# Editing an antibody Fv against an MTH1187 family protein

Target, an MTH1187 family thiamine-binding protein from the TACK group: MTVVADLSIMPVGEGTSLSKYVKRAVEELKRFGLKVDVGAMSTSVEAETTEEIFKAFEKAKEALFEMGAKRVYMVIKIDERRDKPISIESKKSAVLK

Starting Fv, numbered sequentially along each chain: VH: QVQLLESGAELARPGASVKLSCKASGYDFTNTLMQWVRQRPGQGLEWIGAIDIYNRNKRYSQKFKGKATLTADTSSSTASMQLSSLASEDSAVYYCARLFYSKSYWGQGTSVTVSS VL: DIQMTQSPSSLSASLGGKVTITCKANQDIRQDIAWYQHKPGKGPRLLIYYASKLRSGISSRFSGSGSGRDYSFSISNLEPEDAATYYCLQLYREPFTFGGGTKLEIK

A model of the two together, with the target as the first chain:
Amino acid sequence: MTVVADLSIMPVGEGTSLSKYVKRAVEELKRFGLKVDVGAMSTSVEAETTEEIFKAFEKAKEALFEMGAKRVYMVIKIDERRDKPISIESKKSAVLK
Amino acid sequence: QVQLLESGAELARPGASVKLSCKASGYDFTNTLMQWVRQRPGQGLEWIGAIDIYNRNKRYSQKFKGKATLTADTSSSTASMQLSSLASEDSAVYYCARLFYSKSYWGQGTSVTVSS
Amino acid sequence: DIQMTQSPSSLSASLGGKVTITCKANQDIRQDIAWYQHKPGKGPRLLIYYASKLRSGISSRFSGSGSGRDYSFSISNLEPEDAATYYCLQLYREPFTFGGGTKLEIK
Repeated sequence: MTVVADLSIMPVGEGTSLSKYVKRAVEELKRFGLKVDVGAMSTSVEAETTEEIFKAFEKAKEALFEMGAKRVYMVIKIDERRDKPISIESKKSAVLK
Repeated sequence: QVQLLESGAELARPGASVKLSCKASGYDFTNTLMQWVRQRPGQGLEWIGAIDIYNRNKRYSQKFKGKATLTADTSSSTASMQLSSLASEDSAVYYCARLFYSKSYWGQGTSVTVSS
Repeated sequence: DIQMTQSPSSLSASLGGKVTITCKANQDIRQDIAWYQHKPGKGPRLLIYYASKLRSGISSRFSGSGSGRDYSFSISNLEPEDAATYYCLQLYREPFTFGGGTKLEIK
């Protein structure tokens, strides 16, 4: 069983150049050992459990505060299947065929 | 199986540079971090820094800024660390590692000896 | 930087016994601590992660506990292969930092 999730994360009040914050968030997700796919609007990840997702996203959020952010906004989507394996790649393939 | 294979022992003179390599296999090298750790003789373990293999972003412990330079080559699945301006205190065993929430993988260590 | 104070620096124990090693952080690390076994000529081996979770394939003779700044690691029913140096590692904030290590000898 695999969980696929999306994270859109940004600091509020840090101006318009946000790439350094997104880079750091992605690094935290990779440190958790999650497979990561950086998209145009969000970052997708794969995990074995939703617990892993929440811990990784919490670490990503905390990293932005460490960088000096005073307010962080997150949008999270989670898809868990218990009847079949799911992956970032299988979800992409299903849409492109 | 995940495997990290480090380059062989290095002997160097003070002031020289060496480049240590870490060849990865058994996983998708491109979307990961590689971390480096050293152990000086009779001392504990020290974290040196990390490189994001995909975007090449690098983070170093303050102690190693200017000493260590991290690079990666995706075509050979190899991460490298260059140590510059070597001195006797740089003599140590150097490890590449993948340090995760619930897993870790380590190379076997590369011994660097700086003759003084 | 987060400082990890590991105690004791060395210890001797008998086969079949139990030992406990501690690490104290200078700030709350929210259980983001791992315990490693290190033997000469090999890379460190992960035993415990997230303070108390046993890595898959590792003997349940190893255990960990703690929260906040104070963490413990124990080995029960000591076996000869447990002779090694043990380290805690905090993964809460960069730079990641190890405890000073504990050399365990089995008598």

All structures and binding changes described here come from computation, not experiment.

## Design 1: heavy-chain R59Y, light-chain R30K and F96D

Heavy-chain Arg59 (CDR-H2) lies near the like-charged target Arg24. Light-chain Arg30 (CDR-L1) forms a salt bridge with target Glu62, and light-chain Phe96 (CDR-L3) rests against target Arg31. What happens with tyrosine, lysine and aspartate in their places?

Result: Predicted affinity is about the same, so the start remains the working design. None of the new residues holds a steady contact. Gains elsewhere, including a salt bridge from heavy-chain Asp28 to target Lys35, may compensate.

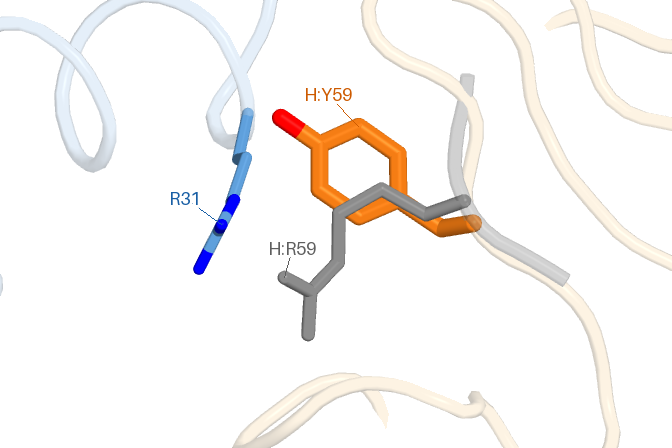
Heavy-chain R59Y near target Arg31, with the old binder laid onto the new pose (old side chain gray, new orange, target blue). Each close-up shows one of several predicted models, with close polar atoms joined by dashes; the text follows the consensus of the predictions, so the two can differ.

## Design 2: heavy-chain N55S and Y101F

Heavy-chain Asn55 (CDR-H2) grazes target Lys23, while heavy-chain Tyr101 (CDR-H3) packs against target Phe32. Does it matter if the first shrinks and the second loses its hydroxyl?

Result: Computed binding holds level, and the edits are dropped. The serine makes only glancing contacts. The phenylalanine adds packing against target Glu52 and Lys55, with no evident net benefit.

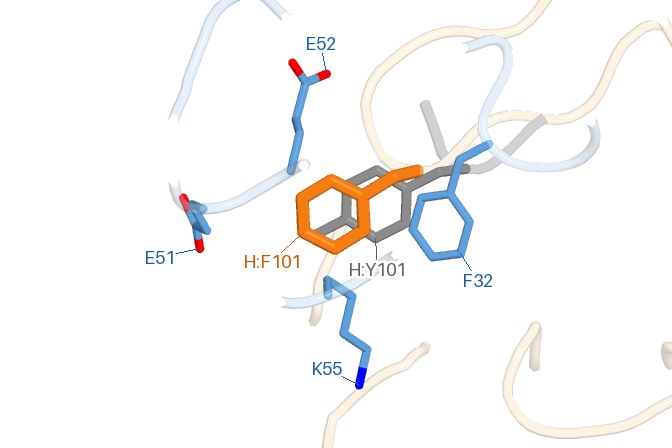
Heavy-chain Y101F with target Phe32, Glu51, Glu52 and Lys55.

## Design 3: heavy-chain N31Q

In CDR-H1, Asn31 only brushes target Lys30 and Val36. What does a longer amide do?

Result: Predicted affinity is higher, and N31Q enters the working design. The glutamine itself just skims target Lys30 and Lys35. Elsewhere, heavy-chain Leu33 gains packing against target Glu27, while light-chain Arg93 loses its salt bridge to target Glu66. These contacts do not clearly explain the gain.

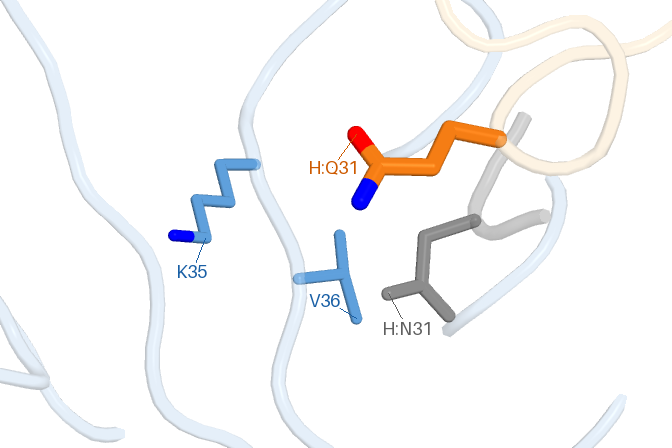
Heavy-chain N31Q with target Lys35 and Val36.

## Design 4: heavy-chain T32S and Y101F

Heavy-chain Thr32 (CDR-H1) grazes target Lys30. Heavy-chain Tyr101 now hydrogen-bonds to target Glu28 and lies against target Arg31, Phe32 and Lys59. How do serine and phenylalanine compare?

Result: The modelled interface deteriorates. The serine has no lasting contact, and the phenylalanine packs against target Phe32 and Lys55. Losing the hydrogen bond may be the cost, though neither edit is tested alone.

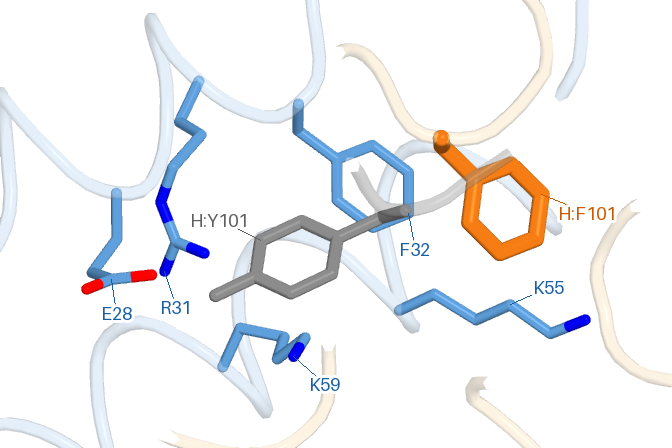
Heavy-chain Y101F with target Glu28, Arg31, Phe32, Lys55 and Lys59.

## Design 5: heavy-chain D52M, N55S and N57S

In CDR-H2, Asp52 pairs with target Lys30 but sits against the like-charged target Glu27. The loop's Asn55 and Asn57 touch target Lys23, and Asn57 hydrogen-bonds to target Glu27. What follows from a methionine and two serines?

Result: Computed binding goes down. The methionine packs against target Glu27 and Lys30, while both serines scarcely reach that glutamate. The new packing probably cannot repay the lost salt bridge and asparagine contacts.

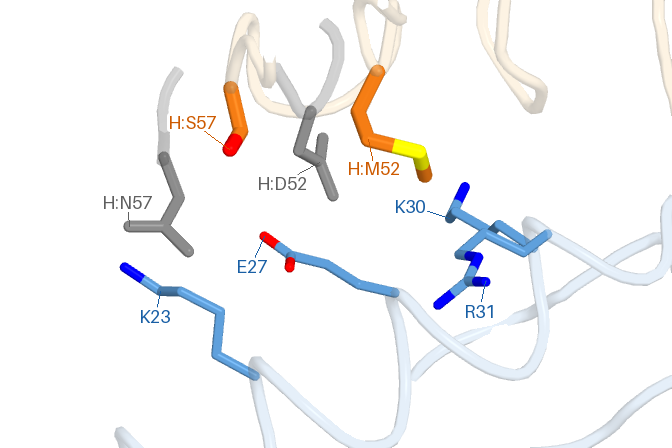
Heavy-chain D52M and N57S with target Lys23, Glu27, Lys30 and Arg31.

## Design 6: light-chain Y92N

Tyr92 of CDR-L3 makes a backbone hydrogen bond to target Lys59. Does switching to asparagine matter?

Result: The edit is predicted to weaken binding. The backbone bond survives, so the contacts leave the preference for tyrosine unexplained.

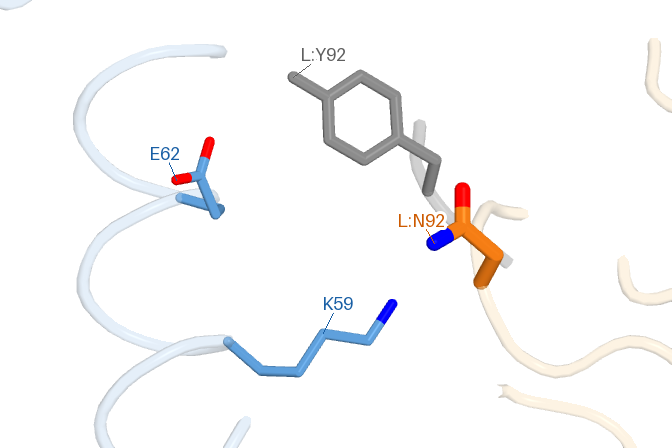
Light-chain Y92N with target Lys59 and Glu62.

## Design 7: heavy-chain L99P and Y101R

In CDR-H3, Leu99 rests on target Arg31 and Gly33. The loop's Tyr101 bonds to target Glu28 and touches target Arg31, Phe32 and Lys59. How do proline and arginine fare?

Result: Predicted affinity is far lower, and the binder cannot be placed reliably. Proline may distort the loop, and arginine may be repelled by the basic target residues nearby.

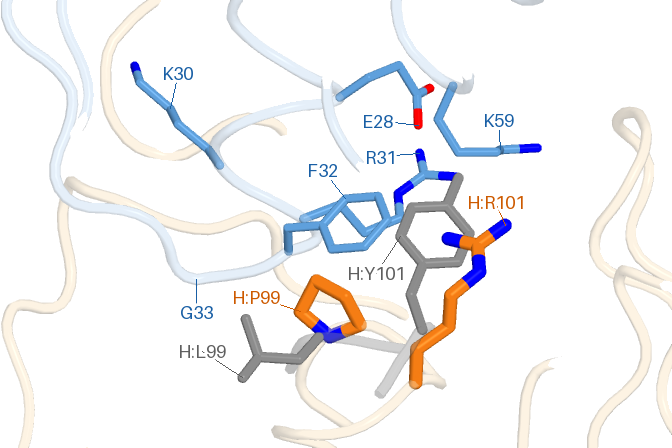
Heavy-chain L99P and Y101R, laid onto the earlier design's pose, with target Glu28, Arg31, Phe32 and Gly33.

## Design 8: heavy-chain D52M and N55S, light-chain K53Y

Heavy-chain Asp52 and Asn55 contact target Lys30 and Lys23, respectively. Light-chain Lys53 (CDR-L2) pairs with target Glu51 and lies against target Lys55. What do methionine, serine and tyrosine bring?

Result: Computed binding goes down sharply, leaving no trustworthy pose. Removing salt bridges from both chains together may be too much, but no single edit can be blamed.

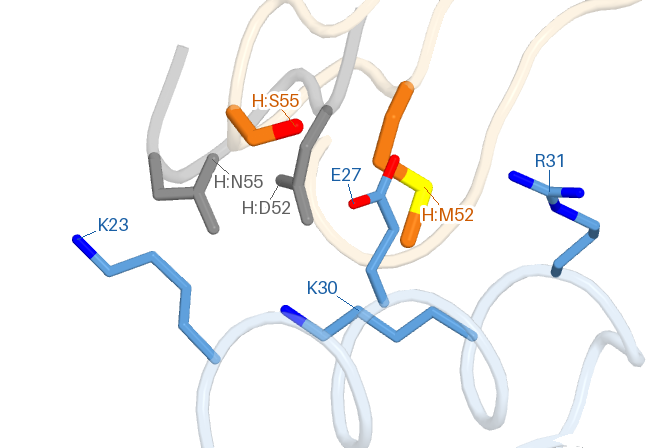
Heavy-chain D52M and N55S with target Lys23, Glu27, Lys30 and Arg31.

## Design 9: heavy-chain Q31S, T32Y and L99W

Heavy-chain Gln31 and Thr32 lightly touch target Lys30, and heavy-chain Leu99 meets target Arg31 and Gly33. What is the effect of a serine and two aromatic rings?

Result: The modelled interface deteriorates severely, and the binder's position becomes uncertain. The rings might crowd the loops, although there are no dependable contacts to check this against.

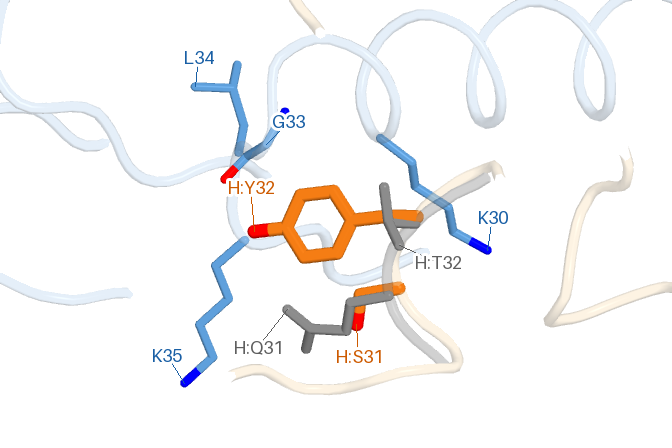
Heavy-chain Q31S and T32Y, laid onto the earlier design's pose, with target Lys30, Gly33, Leu34 and Lys35.

## Design 10: heavy-chain D52M, Y54F and S102K

Heavy-chain Asp52 meets both target Glu27 and Lys30, and neighbouring Tyr54 (CDR-H2) grazes that lysine. Ser102 (CDR-H3) has no regular partner. How do methionine, phenylalanine and lysine perform?

Result: Computed binding goes up, and all three edits join the working design. The methionine packs against target Glu27 without charge repulsion, the phenylalanine covers target Glu27 and Lys30, and the lysine forms salt bridges with target Glu48 and Glu52. Heavy-chain Gln31 also gains hydrogen bonds to target Lys30. Better charge matching and packing along the helix probably contribute, but D52M also appears in two losing designs, so its own value is unclear.

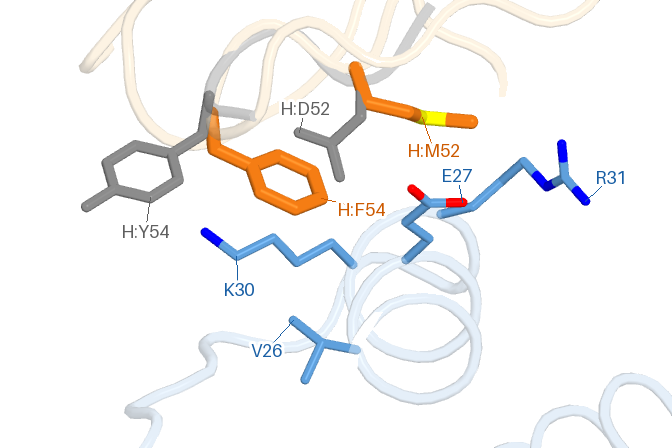
Heavy-chain D52M and Y54F with target Val26, Glu27, Lys30 and Arg31.

## Design 11: heavy-chain F54Y and N57S

Heavy-chain Phe54 lies across target Glu27 and Lys30, and heavy-chain Asn57 hydrogen-bonds to that glutamate. What if the ring regains its hydroxyl and the asparagine becomes serine?

Result: Predicted affinity is lower. The serine keeps the hydrogen bond, but the tyrosine packs only against target Lys30. Reduced ring contact is a plausible cause, though the serine may share responsibility.

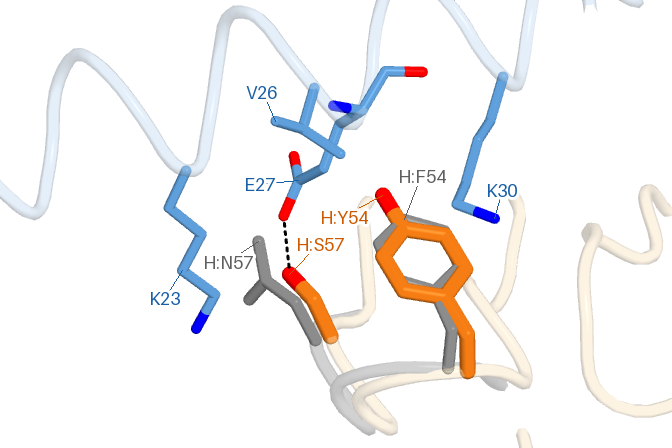
Heavy-chain F54Y and N57S with target Lys23, Val26, Glu27 and Lys30.

## Design 12: heavy-chain L33D and Y101F, light-chain L91N

Heavy-chain Leu33 (CDR-H1) leans on target Arg31, and heavy-chain Tyr101 now packs and hydrogen-bonds with target Phe32 and Lys55. Light-chain Leu91 (CDR-L3) makes a backbone bond to target Lys59. How do aspartate, phenylalanine and asparagine compare?

Result: Together they are predicted to weaken binding. The aspartate forms a salt bridge with target Arg31 and the asparagine keeps the backbone bond, but the phenylalanine loses the tyrosine's hydrogen bonds. The new charge pair may not offset that loss and the cost of stripping water from aspartate.

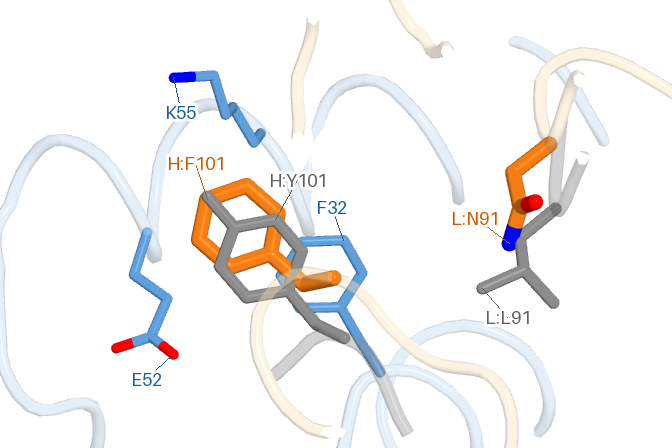
Heavy-chain Y101F and light-chain L91N with target Phe32, Glu52 and Lys55.

## Design 13: heavy-chain R59H

Heavy-chain Arg59 now forms salt bridges with target Glu27 and Glu28, close to the positive target Arg24 and Arg31. What does histidine do among these mixed charges?

Result: Computed binding goes down. Histidine hydrogen-bonds to target Arg31 but loses the salt bridges, and heavy-chain Gln31 and Tyr101 lose hydrogen bonds too. Arginine's attraction to the glutamates apparently outweighs the nearby repulsion.

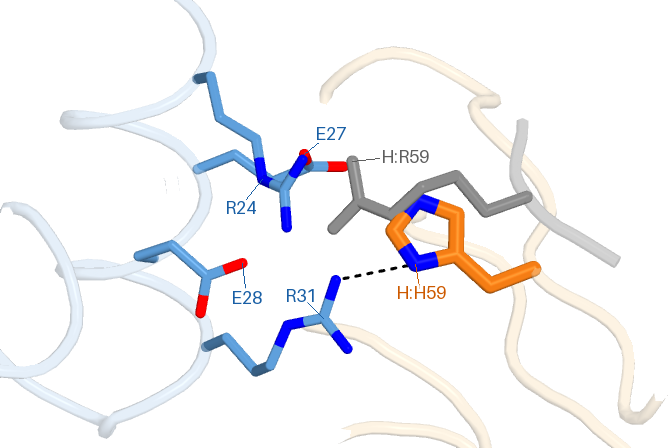
Heavy-chain R59H with target Arg24, Glu27, Glu28 and Arg31.

## Design 14: heavy-chain F54E and R59N

Heavy-chain Phe54 covers target Glu27 and Lys30, while heavy-chain Arg59 pairs with target Glu27 and Glu28. What happens with glutamate and asparagine?

Result: The modelled interface deteriorates. The new glutamate pairs with target Lys30, but heavy-chain Gln31 loses its bonds to that lysine, and the asparagine hardly reaches target Arg31. The ring and arginine seem worth more than the new salt bridge.

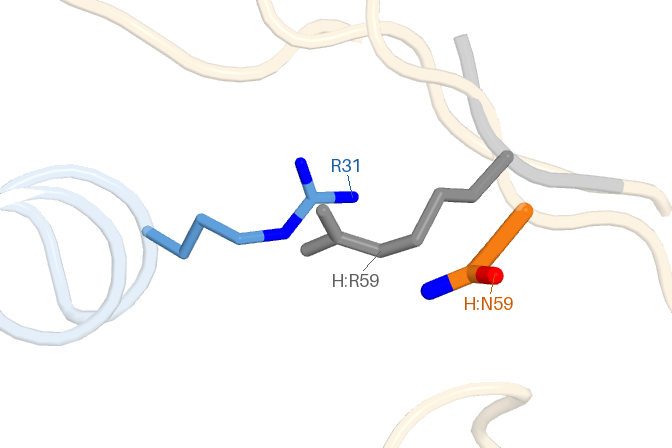
Heavy-chain R59N near target Arg31, with the old binder laid onto the new pose.

## Design 15: heavy-chain N55S and Y101F, light-chain E94D

Heavy-chain Asn55 contacts target Lys23 and Glu27, and heavy-chain Tyr101 bonds to target Phe32 and Lys55. Light-chain Glu94 (CDR-L3) packs and pairs with target Arg31, near target Glu28. What does trimming all three do?

Result: Predicted affinity is lower. The serine still bonds to target Glu27 but leaves target Lys23, the phenylalanine cannot hydrogen-bond to target Lys55, and the aspartate keeps only the salt bridge. These small losses probably add up.

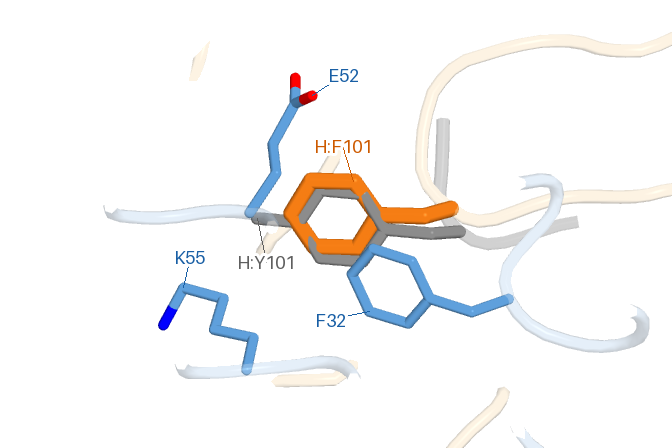
Heavy-chain Y101F with target Phe32, Glu52 and Lys55.

## Design 16: heavy-chain L33D and Y101F, light-chain E94D

Heavy-chain Leu33 and light-chain Glu94 both lie against target Arg31, while heavy-chain Tyr101 bonds to target Phe32 and Lys55. How do two aspartates and a phenylalanine fare?

Result: This combination is predicted to weaken binding. Both aspartates pair with target Arg31 without packing against it, and the tyrosine's hydrogen bonds disappear. Charge pairing alone may not replace those contacts.

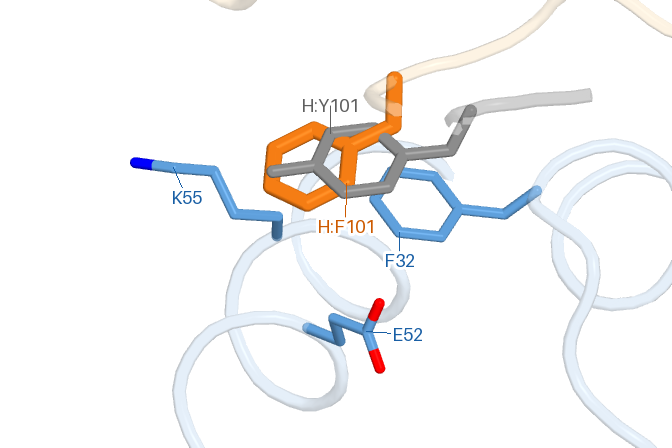
Heavy-chain Y101F beside target Phe32, Glu52 and Lys55.

## Design 17: heavy-chain F100G, light-chain K53Y

Heavy-chain Phe100 (CDR-H3) rests on target Phe32 and Gly33. Light-chain Lys53 pairs with target Glu51 but sits near the like-charged target Lys55. What do glycine and tyrosine change?

Result: The modelled interface improves, and the working design takes both edits. The tyrosine hydrogen-bonds to target Glu51 and Lys55 and packs against the glutamate. The glycine makes little contact, while heavy-chain Lys103 reaches target Gly33 and heavy-chain Phe54 reaches target Val26. A neutral hydroxyl may suit both target charges, and glycine may let the loop resettle, but the two effects cannot be separated.

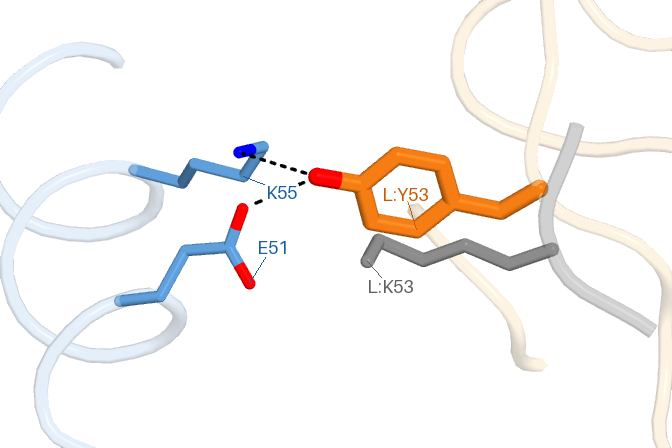
Light-chain K53Y with target Glu51 and Lys55.

## Design 18: light-chain D32T

Asp32 of CDR-L1 forms a salt bridge with target Lys59. How does threonine compare?

Result: Predicted affinity is much lower. Threonine touches the lysine but cannot balance its charge, and heavy-chain Tyr101 and Lys103 lose packing against target Glu52 and Gly33, respectively. As the only edit, it suggests that this salt bridge anchors the interface.

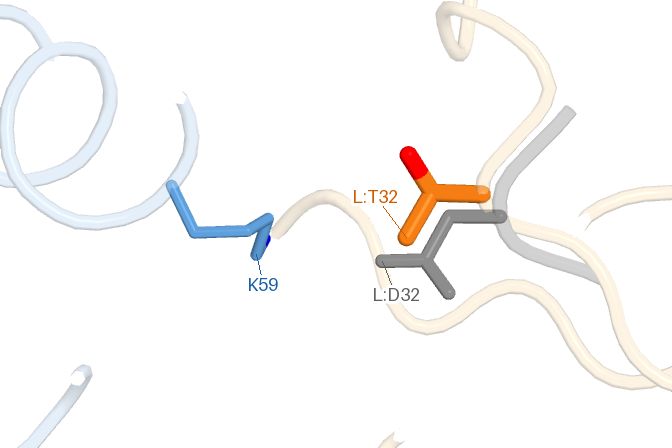
Light-chain D32T with target Lys59.

## The final design

Design 17 is the best overall, with a confidently modelled interface and far higher predicted affinity than the start. It carries heavy-chain N31Q, D52M, Y54F, F100G and S102K, plus light-chain K53Y.

Final sequence: VH: QVQLLESGAELARPGASVKLSCKASGYDFTQTLMQWVRQRPGQGLEWIGAIMIFNRNKRYSQKFKGKATLTADTSSSTASMQLSSLASEDSAVYYCARLGYKKSYWGQGTSVTVSS VL: DIQMTQSPSSLSASLGGKVTITCKANQDIRQDIAWYQHKPGKGPRLLIYYASYLRSGISSRFSGSGSGRDYSFSISNLEPEDAATYYCLQLYREPFTFGGGTKLEIK

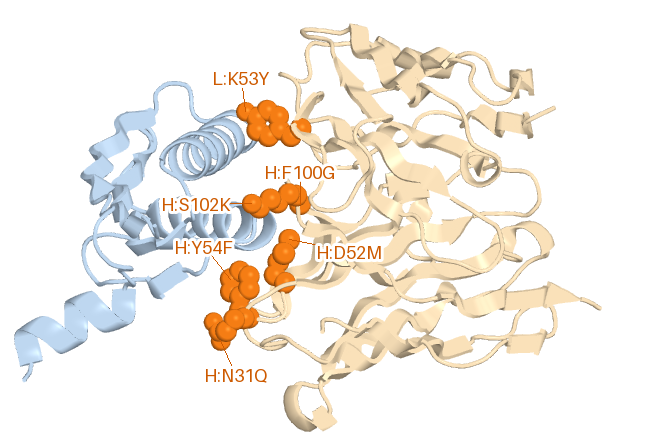
The whole final complex, target pale blue and binder pale orange, with side chains that differ from the start as orange spheres.

## What this target wants from a binder

The site is largely helical, with acidic and basic residues intermixed, and the predictions favor matching those charges locally. Single edits give the clearest evidence, supporting an acid at light-chain 32 facing target Lys59 and an arginine at heavy-chain 59 reaching target Glu27 and Glu28. They also favor heavy-chain Gln31 and light-chain Tyr92 over asparagine, for less clear reasons.

Combined edits favor nonpolar heavy-chain Met52 and Phe54 over the patch formed by target Val26, Glu27 and Lys30, with heavy-chain Asn55 and Asn57 supplying hydrogen bonds. They also favor a positive heavy-chain Lys102 near target Glu48 and Glu52, and light-chain Tyr53 between target Glu51 and Lys55, accompanied by heavy-chain Gly100. The best model keeps heavy-chain Tyr101 against target Phe32, and surrounds target Arg31 with heavy-chain Leu33 and light-chain Glu94 and Phe96.

The predictions argue against neutralizing light-chain Asp32. Less directly, they discourage trading packing for extra acids at heavy-chain 33 or 54, shortening the CDR-H2 asparagines, and putting proline or tryptophan at heavy-chain 99, all of which are tested only alongside other edits.